Nanobody variants against Alphabaculovirus Lef-1

The starting design was a 124-residue nanobody that sat against a loop-rich face of Alphabaculovirus Lef-1, using CDR2, CDR3 and part of its framework. All structures and binding outcomes here were predicted in silico from modelled interfaces, and none was measured. Numbering runs sequentially along each chain and follows no antibody scheme.

Target sequence, possibly a single domain of Lef-1: MLKRDRFVYTPSQVNLMWNNVTYRDCRRYAFYDGFRWQHPDVYFDTCEEFFDYLKKNQISDVHVKPLDDNGGREWVIDVDFDCDDEDLELKIRVSAECFKNFFKDNISRIVHSGNRGIHVWLRIDKFPMHASKQVRERYYKIFVPPLDLDCAPPEGSFAAAFVNTVNNLKSICGHKPLLHWWPRVDKHVFCNINSQIRVPYSFNFKGNKFSAPL

Starting nanobody: EVQLVESGGGVVQPGRSLRLSCAASGFTISKYAMHWVRQAPGKGLEWIGNIFEDGRKNYNPSLKSLVTISRDDSTNTLYLQMNSLRAEDTAIYYCARTEDPEHKDDDDDGGDSWGKGTLVTVSS

A model of the two together, with the target as the first chain:
């Protein structure tokens, strides 16, 4: 029999998760019970049904799956830092400011992952859920650091927004090289329309924290 | 092909220590959360503990003082050290990889995987 500490969401926490999922009653979910991921082949009609499932099954972590019938998935930027990364908290702040400065009002939500990273969810009316892997791979190129960041990056580029962000935060970034702060976007999560994504406000068992707005 | 092979089981006297190994192939163990689980005769599965990708560990509170999980990334091997063994520790011991639902690729499906287990019998 599997044994672990009791985990319980409050109704308000579940309501936050439920209301944060687009097409929530037409999505399937993956749920972590402390031992394995459960992949029930069901839909939930209400927040109350969703809450009852989480409670009954001792669920800590919640991911949302792509829409059925090749309906696709939201565009999500995933930056995950190494466990021994110095300046972790500052890197999260720099990355979040960089994405905010570059994407501006195209961001739907930006959250701490609950572990060692951030997730940036882009607006679905600007970044269509059905966009192909190839389209996403073309956009991903903006996140590849140029060979020479010290030479002024082209105006309007992601690299330019990054350099401006670090310069505006110079008092906390200090003398570290620019590449030290560069947000390493996970290509697989960004480009793979079939991957599952942690629901904002979900608990993250690995980090022992809830995903939360930045 | 993802495979997990446990070894190091056998008959051991009460009070002794035993180290189990789990050789992983077909994936890199430091990219996944890895678990040890056991099943005593006629009982359900009992979770022993895990090690996350970053090396953090969690243990079943009832076993915490008796077991240690470790990982050798250079040999792709997971270990379970058990101390002060008792008759109730007689079980089949399994190592398991937990699915990584965000990161699946052509060579690594990211799915759950279990070894076939290794039998530990604690008997005087």

The binder's framework residues Val37, Trp47 and Trp114 gathered around target Phe35. In CDR2, Phe52 lay against target Phe205 and Lys206, while Glu53 formed a salt bridge with that lysine. In CDR3, Glu99 and Pro101 rested on target Trp37, and Asp112 paired with target Arg36. Each design was made from the current lead, initially this one, and compared with it. All mutations were in the binder.

The first design combined Phe52Trp with Glu102Arg and underperformed in silico. Binder Glu102 had touched target His63 and sat near the like-charged Asp78, so reversing its charge looked reasonable, while tryptophan enlarged the ring beside target Phe205. The variant could not be placed reliably, however, and this comparison could not separate the two mutations.

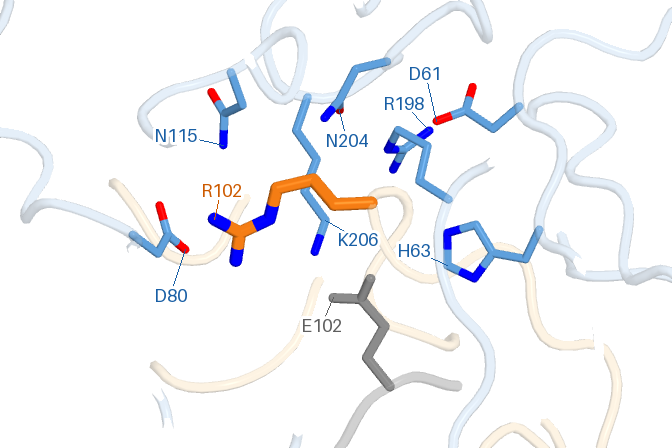
Glu102Arg overlaid on the earlier pose near target His63, Asp80 and Arg198, with the old side chain gray, the new one orange and target residues blue. The close-ups each come from a single predicted structure, whose polar contacts are dashed; a bond that most other predictions lack is treated as absent in the text.

Phe52Ser with Thr98Leu also underperformed. Serine removed the ring that met target Phe205 and Lys206, and leucine lacked the hydroxyl of Thr98, a residue that had hydrogen-bonded to the backbone of target Phe35. Either loss could have mattered, but no dependable complex emerged to show which.

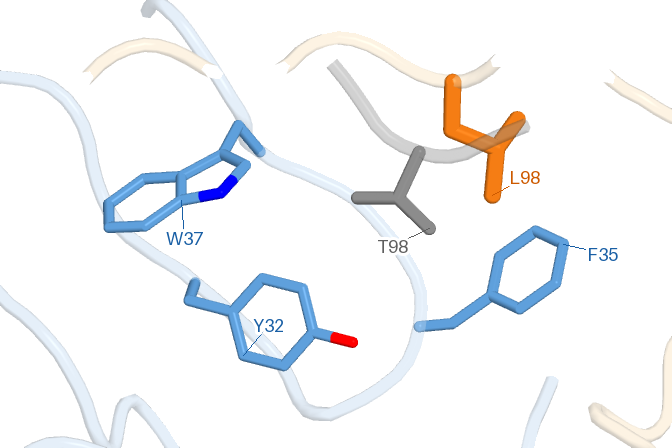
Thr98Leu beside target Tyr32, Phe35 and Trp37.

Arg56Gln, in CDR2, underperformed the starting design. The arginine had donated a hydrogen bond to the backbone of target Lys206. Glutamine is also a donor, but it is shorter and may not have reached, although its position remained uncertain.

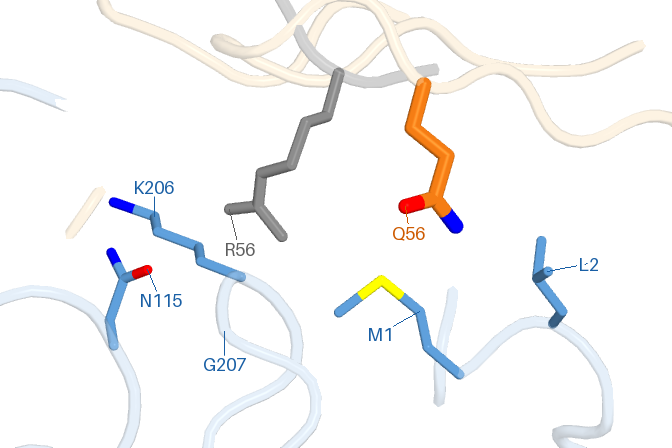
Arg56Gln with target Asn115, Lys206 and Gly207.

With Pro101Tyr, the nanobody underperformed in silico. The proline had nestled against target Trp37, His63 and Gln196. Tyrosine's contacts could not be established, but it may have crowded that site or loosened a CDR3 bend that proline had restrained.

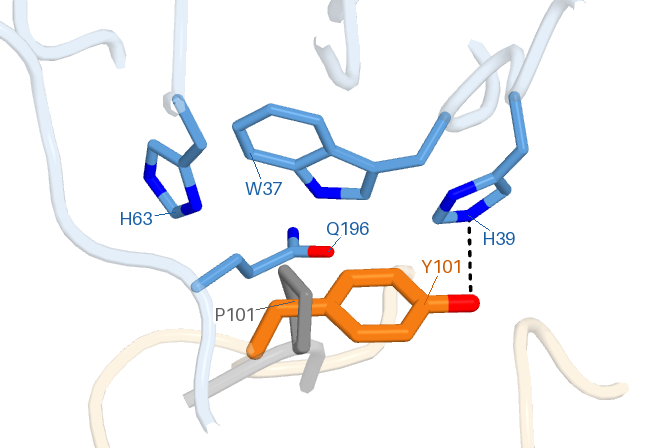
Pro101Tyr among target Trp37, His39, His63 and Gln196.

Further along CDR3, Asp105Met underperformed as well. The aspartate had only grazed target His188, and the methionine variant had no trustworthy placement, so the contacts did not explain the decline.

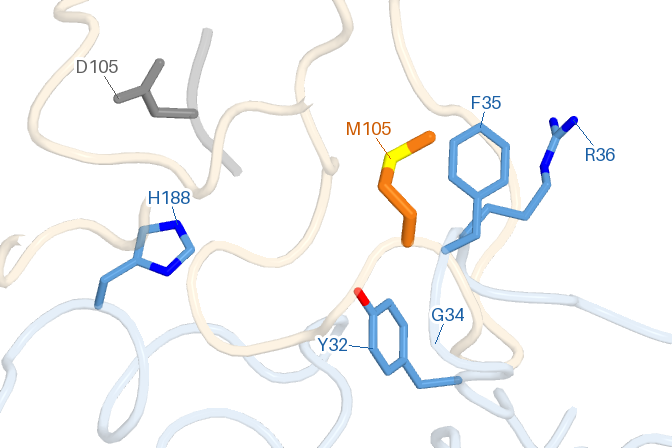
Asp105Met overlaid on the earlier pose, with target Phe35, Arg36 and His188.

Pairing Glu53Asp with Asp112Phe gave a design that underperformed. The first mutation shortened the acid that reached target Lys206, and the second removed the charge facing target Arg36. Disturbing both salt bridges was a plausible cause, though the binding geometry was too uncertain to confirm it.

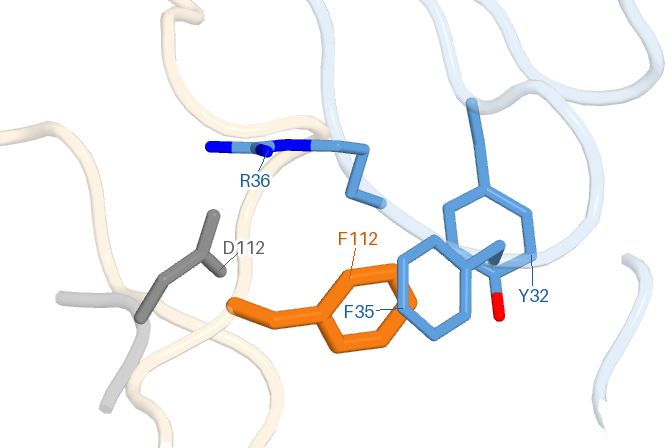
Asp112Phe overlaid on the earlier pose beside target Tyr32, Phe35 and Arg36.

Pro101Tyr returned alongside Glu102Thr, and the pair underperformed in silico. Threonine removed the negative charge near target Asp78, but any relief was apparently too little to make up for replacing the proline. The new contacts were unresolved.

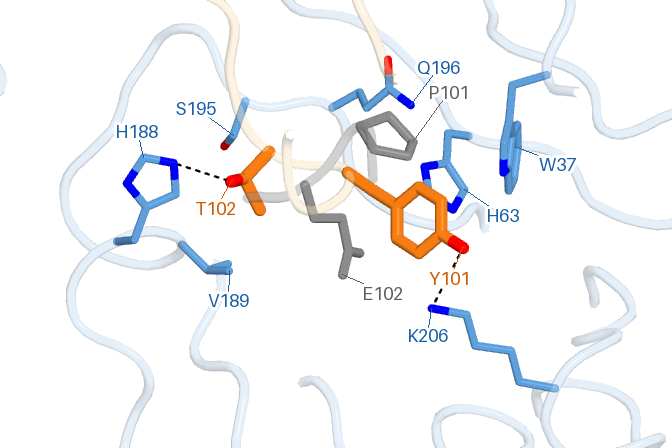
Pro101Tyr and Glu102Thr near target Trp37, His63, His188 and Gln196.

Pro101Ser likewise underperformed, with no convincing arrangement on the target. A small polar residue had now fallen short where a large aromatic had, so crowding alone was an unlikely explanation. Proline's rigid backbone, or the fit of its ring against target Trp37 and His63, probably mattered.

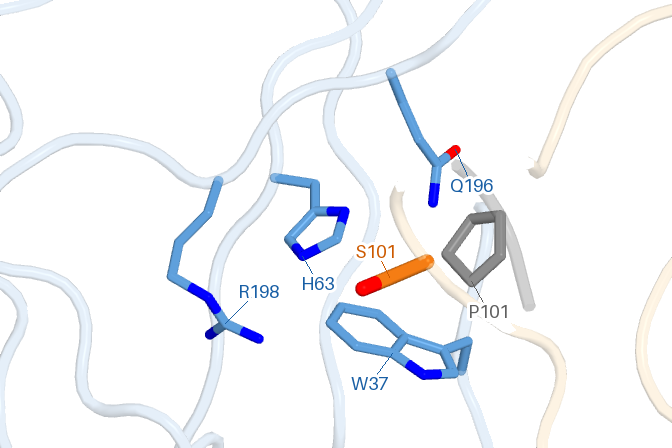
Pro101Ser with target Trp37, His63, Gln196 and Arg198.

A design carrying Asn50Asp and Pro101Tyr underperformed, leaving the starting nanobody as the current lead. Binder Asn50 had made no lasting contact with the target, and the variant could not be positioned with confidence. The result matched the other proline replacements and said little about the added acid.

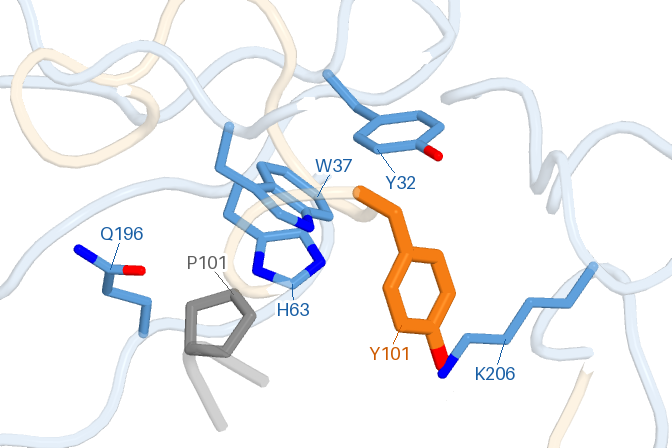
Pro101Tyr overlaid on the earlier pose near target Trp37, His63 and Gln196.

Phe52Trp alone outperformed the starting design in silico by a wide margin and became the current lead. Tryptophan kept the contacts with target Phe205 and Lys206 and also reached Tyr32, suggesting that its larger ring system spanned this aromatic patch better. Nearby, binder Arg56 gained a hydrogen bond to target Asn115 while moving close to the positive charges of target Arg116 and Lys206, and binder Glu53 stopped packing against Lys206. In hindsight, Glu102Arg was the likely liability in the first design.

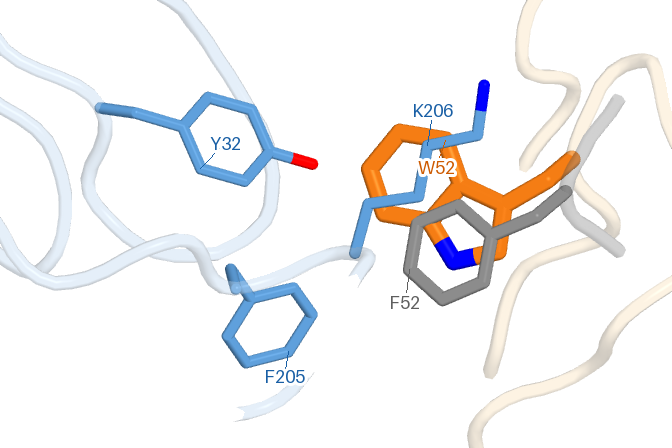
Phe52Trp against target Tyr32, Phe205 and Lys206.

Built on that lead, Asp112Trp underperformed heavily. It removed the acid that paired with target Arg36, and no credible complex was predicted. Both aromatic replacements at this position had now appeared in poorer designs, suggesting that a ring was no substitute for a negative charge opposite the arginine.

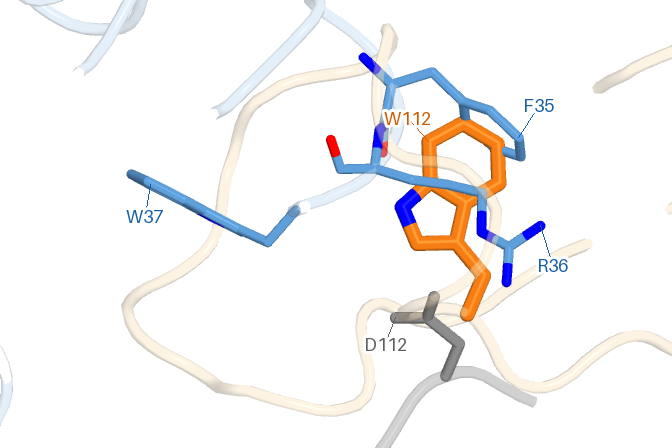
Asp112Trp overlaid on the earlier pose beside target Phe35, Arg36 and Trp37.

Thr98Gln together with Asp106Glu outperformed the current lead, and both were carried forward. Binder Thr98 had rested against target Phe35 in that lead, whereas the longer glutamine lay against target Tyr32 and hydrogen-bonded to it. Binder Asp106 had only brushed target Asn192 and Asn194, and the glutamate found no stable partner. Binder Glu102 also gained a backbone hydrogen bond with target His188. The contacts pointed toward Gln98, but this design did not isolate either mutation.

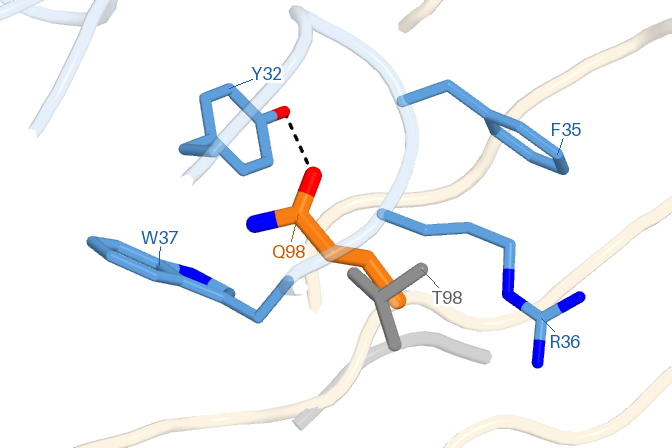
Thr98Gln with target Tyr32, Phe35, Arg36 and Trp37.

His35Leu, in CDR1, underperformed by a large margin. The binder's histidine had pressed against target Phe35, which leucine scarcely reached. Binder Trp47, Pro61 and Ala96 also lost their respective contacts with target Leu2, Asp5 and Phe35. The flat histidine ring seemed to help seat this whole face in a way that a more hydrophobic, branched side chain did not.

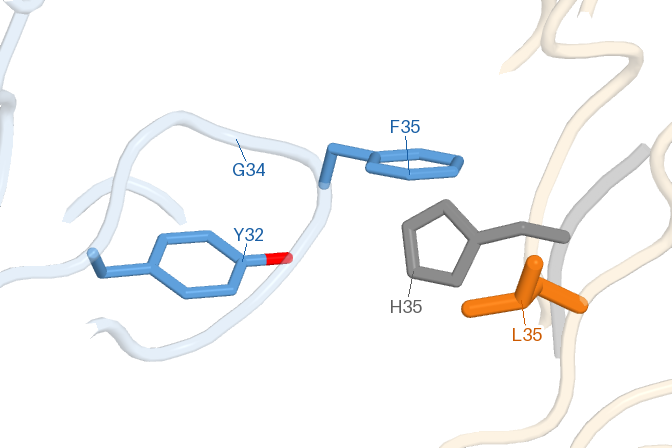
His35Leu beside target Tyr32, Gly34 and Phe35.

Trp52Gln with Asp112Glu performed about level with the current lead and was not kept. Glutamate preserved the salt bridge to target Arg36, while glutamine gave up the tryptophan's packing and only skimmed target Phe205. The nanobody shifted: its His35 and Arg56 gained hydrogen bonds to the backbones of target Phe35 and Phe205, respectively, and its Trp47 met target Lys3. Binder Arg56 left both its partner Asn115 and the like charge of Lys206 on the target, and binder Asp54 parted from target Cys83. The rearrangement may have offset the lost ring, so tryptophan was apparently not the only workable choice.

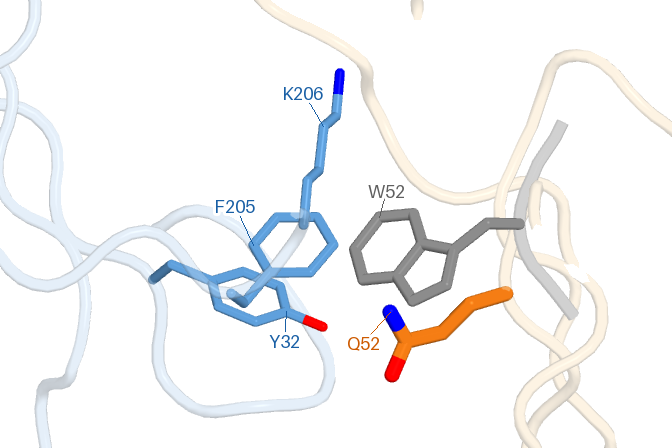
Trp52Gln near target Tyr32, Phe205 and Lys206.

Gln98Ala underperformed sharply in silico. Alanine lost both the hydrogen bond and the packing with target Tyr32. Binder Trp52 also came away from that tyrosine, and binder Pro61 from target Asp5. This single mutation supported a central role for Gln98, perhaps in holding CDR2 and CDR3 together around target Tyr32.

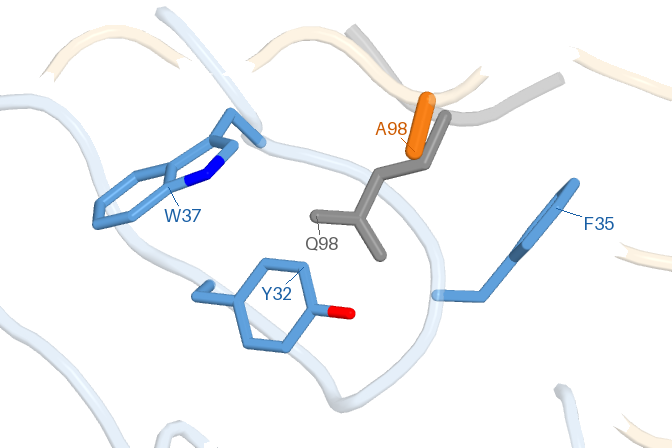
Gln98Ala with target Tyr32, Phe35 and Trp37.

Asp105Ile roughly matched the current lead, which stayed in place. A marginal contact with target His188 disappeared, as did that between binder Pro61 and target Asp5, and isoleucine found no consistent partner. Methionine here had underperformed in the starting background, a difference the contacts left unexplained.

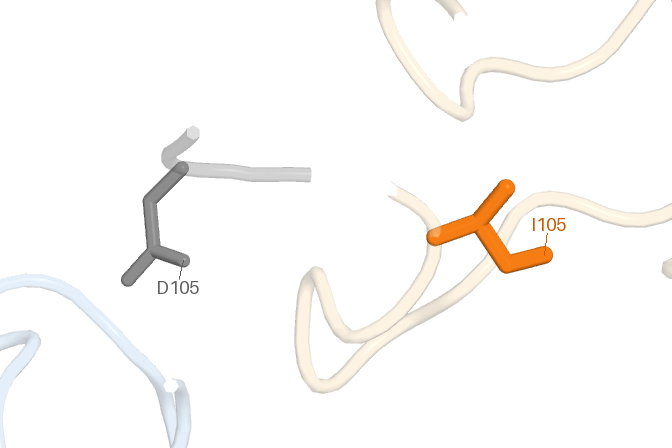
Asp105Ile with the old binder overlaid on the new pose and no target residue close enough to draw.

The best design overall carried Phe52Trp, Thr98Gln and Asp106Glu. It far outperformed the starting nanobody in silico, and its interface was predicted with moderate confidence.

Its sequence: EVQLVESGGGVVQPGRSLRLSCAASGFTISKYAMHWVRQAPGKGLEWIGNIWEDGRKNYNPSLKSLVTISRDDSTNTLYLQMNSLRAEDTAIYYCARQEDPEHKDEDDDGGDSWGKGTLVTVSS

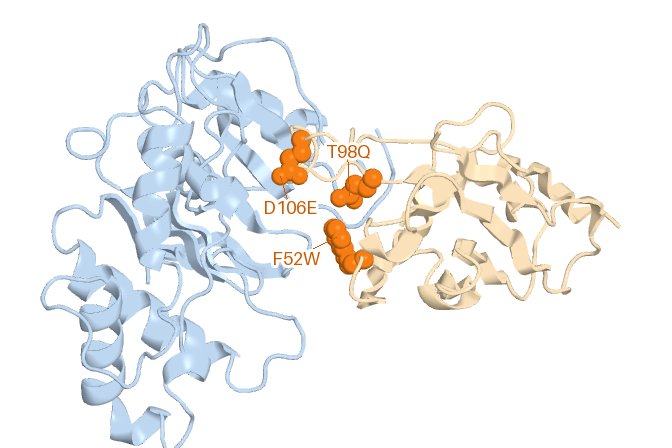
The whole final complex, with the target pale blue, the binder pale orange and the side chains of Phe52Trp, Thr98Gln and Asp106Glu as orange spheres.

Taken together, the predictions favored a binder that engaged the aromatic residues on this face of Lef-1. Target Tyr32 was best served by glutamine at binder position 98, long enough both to pack and to hydrogen-bond. Tryptophan was preferred to phenylalanine at 52, where it spanned target Tyr32, Phe205 and Lys206, although glutamine was tolerated alongside Asp112Glu in a shifted pose. Target Phe35 favored histidine over leucine at binder position 35, within a cluster that included binder Val37, Trp47, Ala96 and Trp114, none of which was varied. Proline suited position 101, against target Trp37 and His63, and an acid suited 112, opposite target Arg36.

The predictions also favored keeping binder Arg56 for its hydrogen bond to the backbone of target Lys206. They argued against aromatics at 112, trimming 98 to alanine, replacing Pro101 with tyrosine or serine and, less directly, arginine at 102. Binder positions 105 and 106 made little contact with the target, and hydrophobic side chains at 105 brought no predicted gain.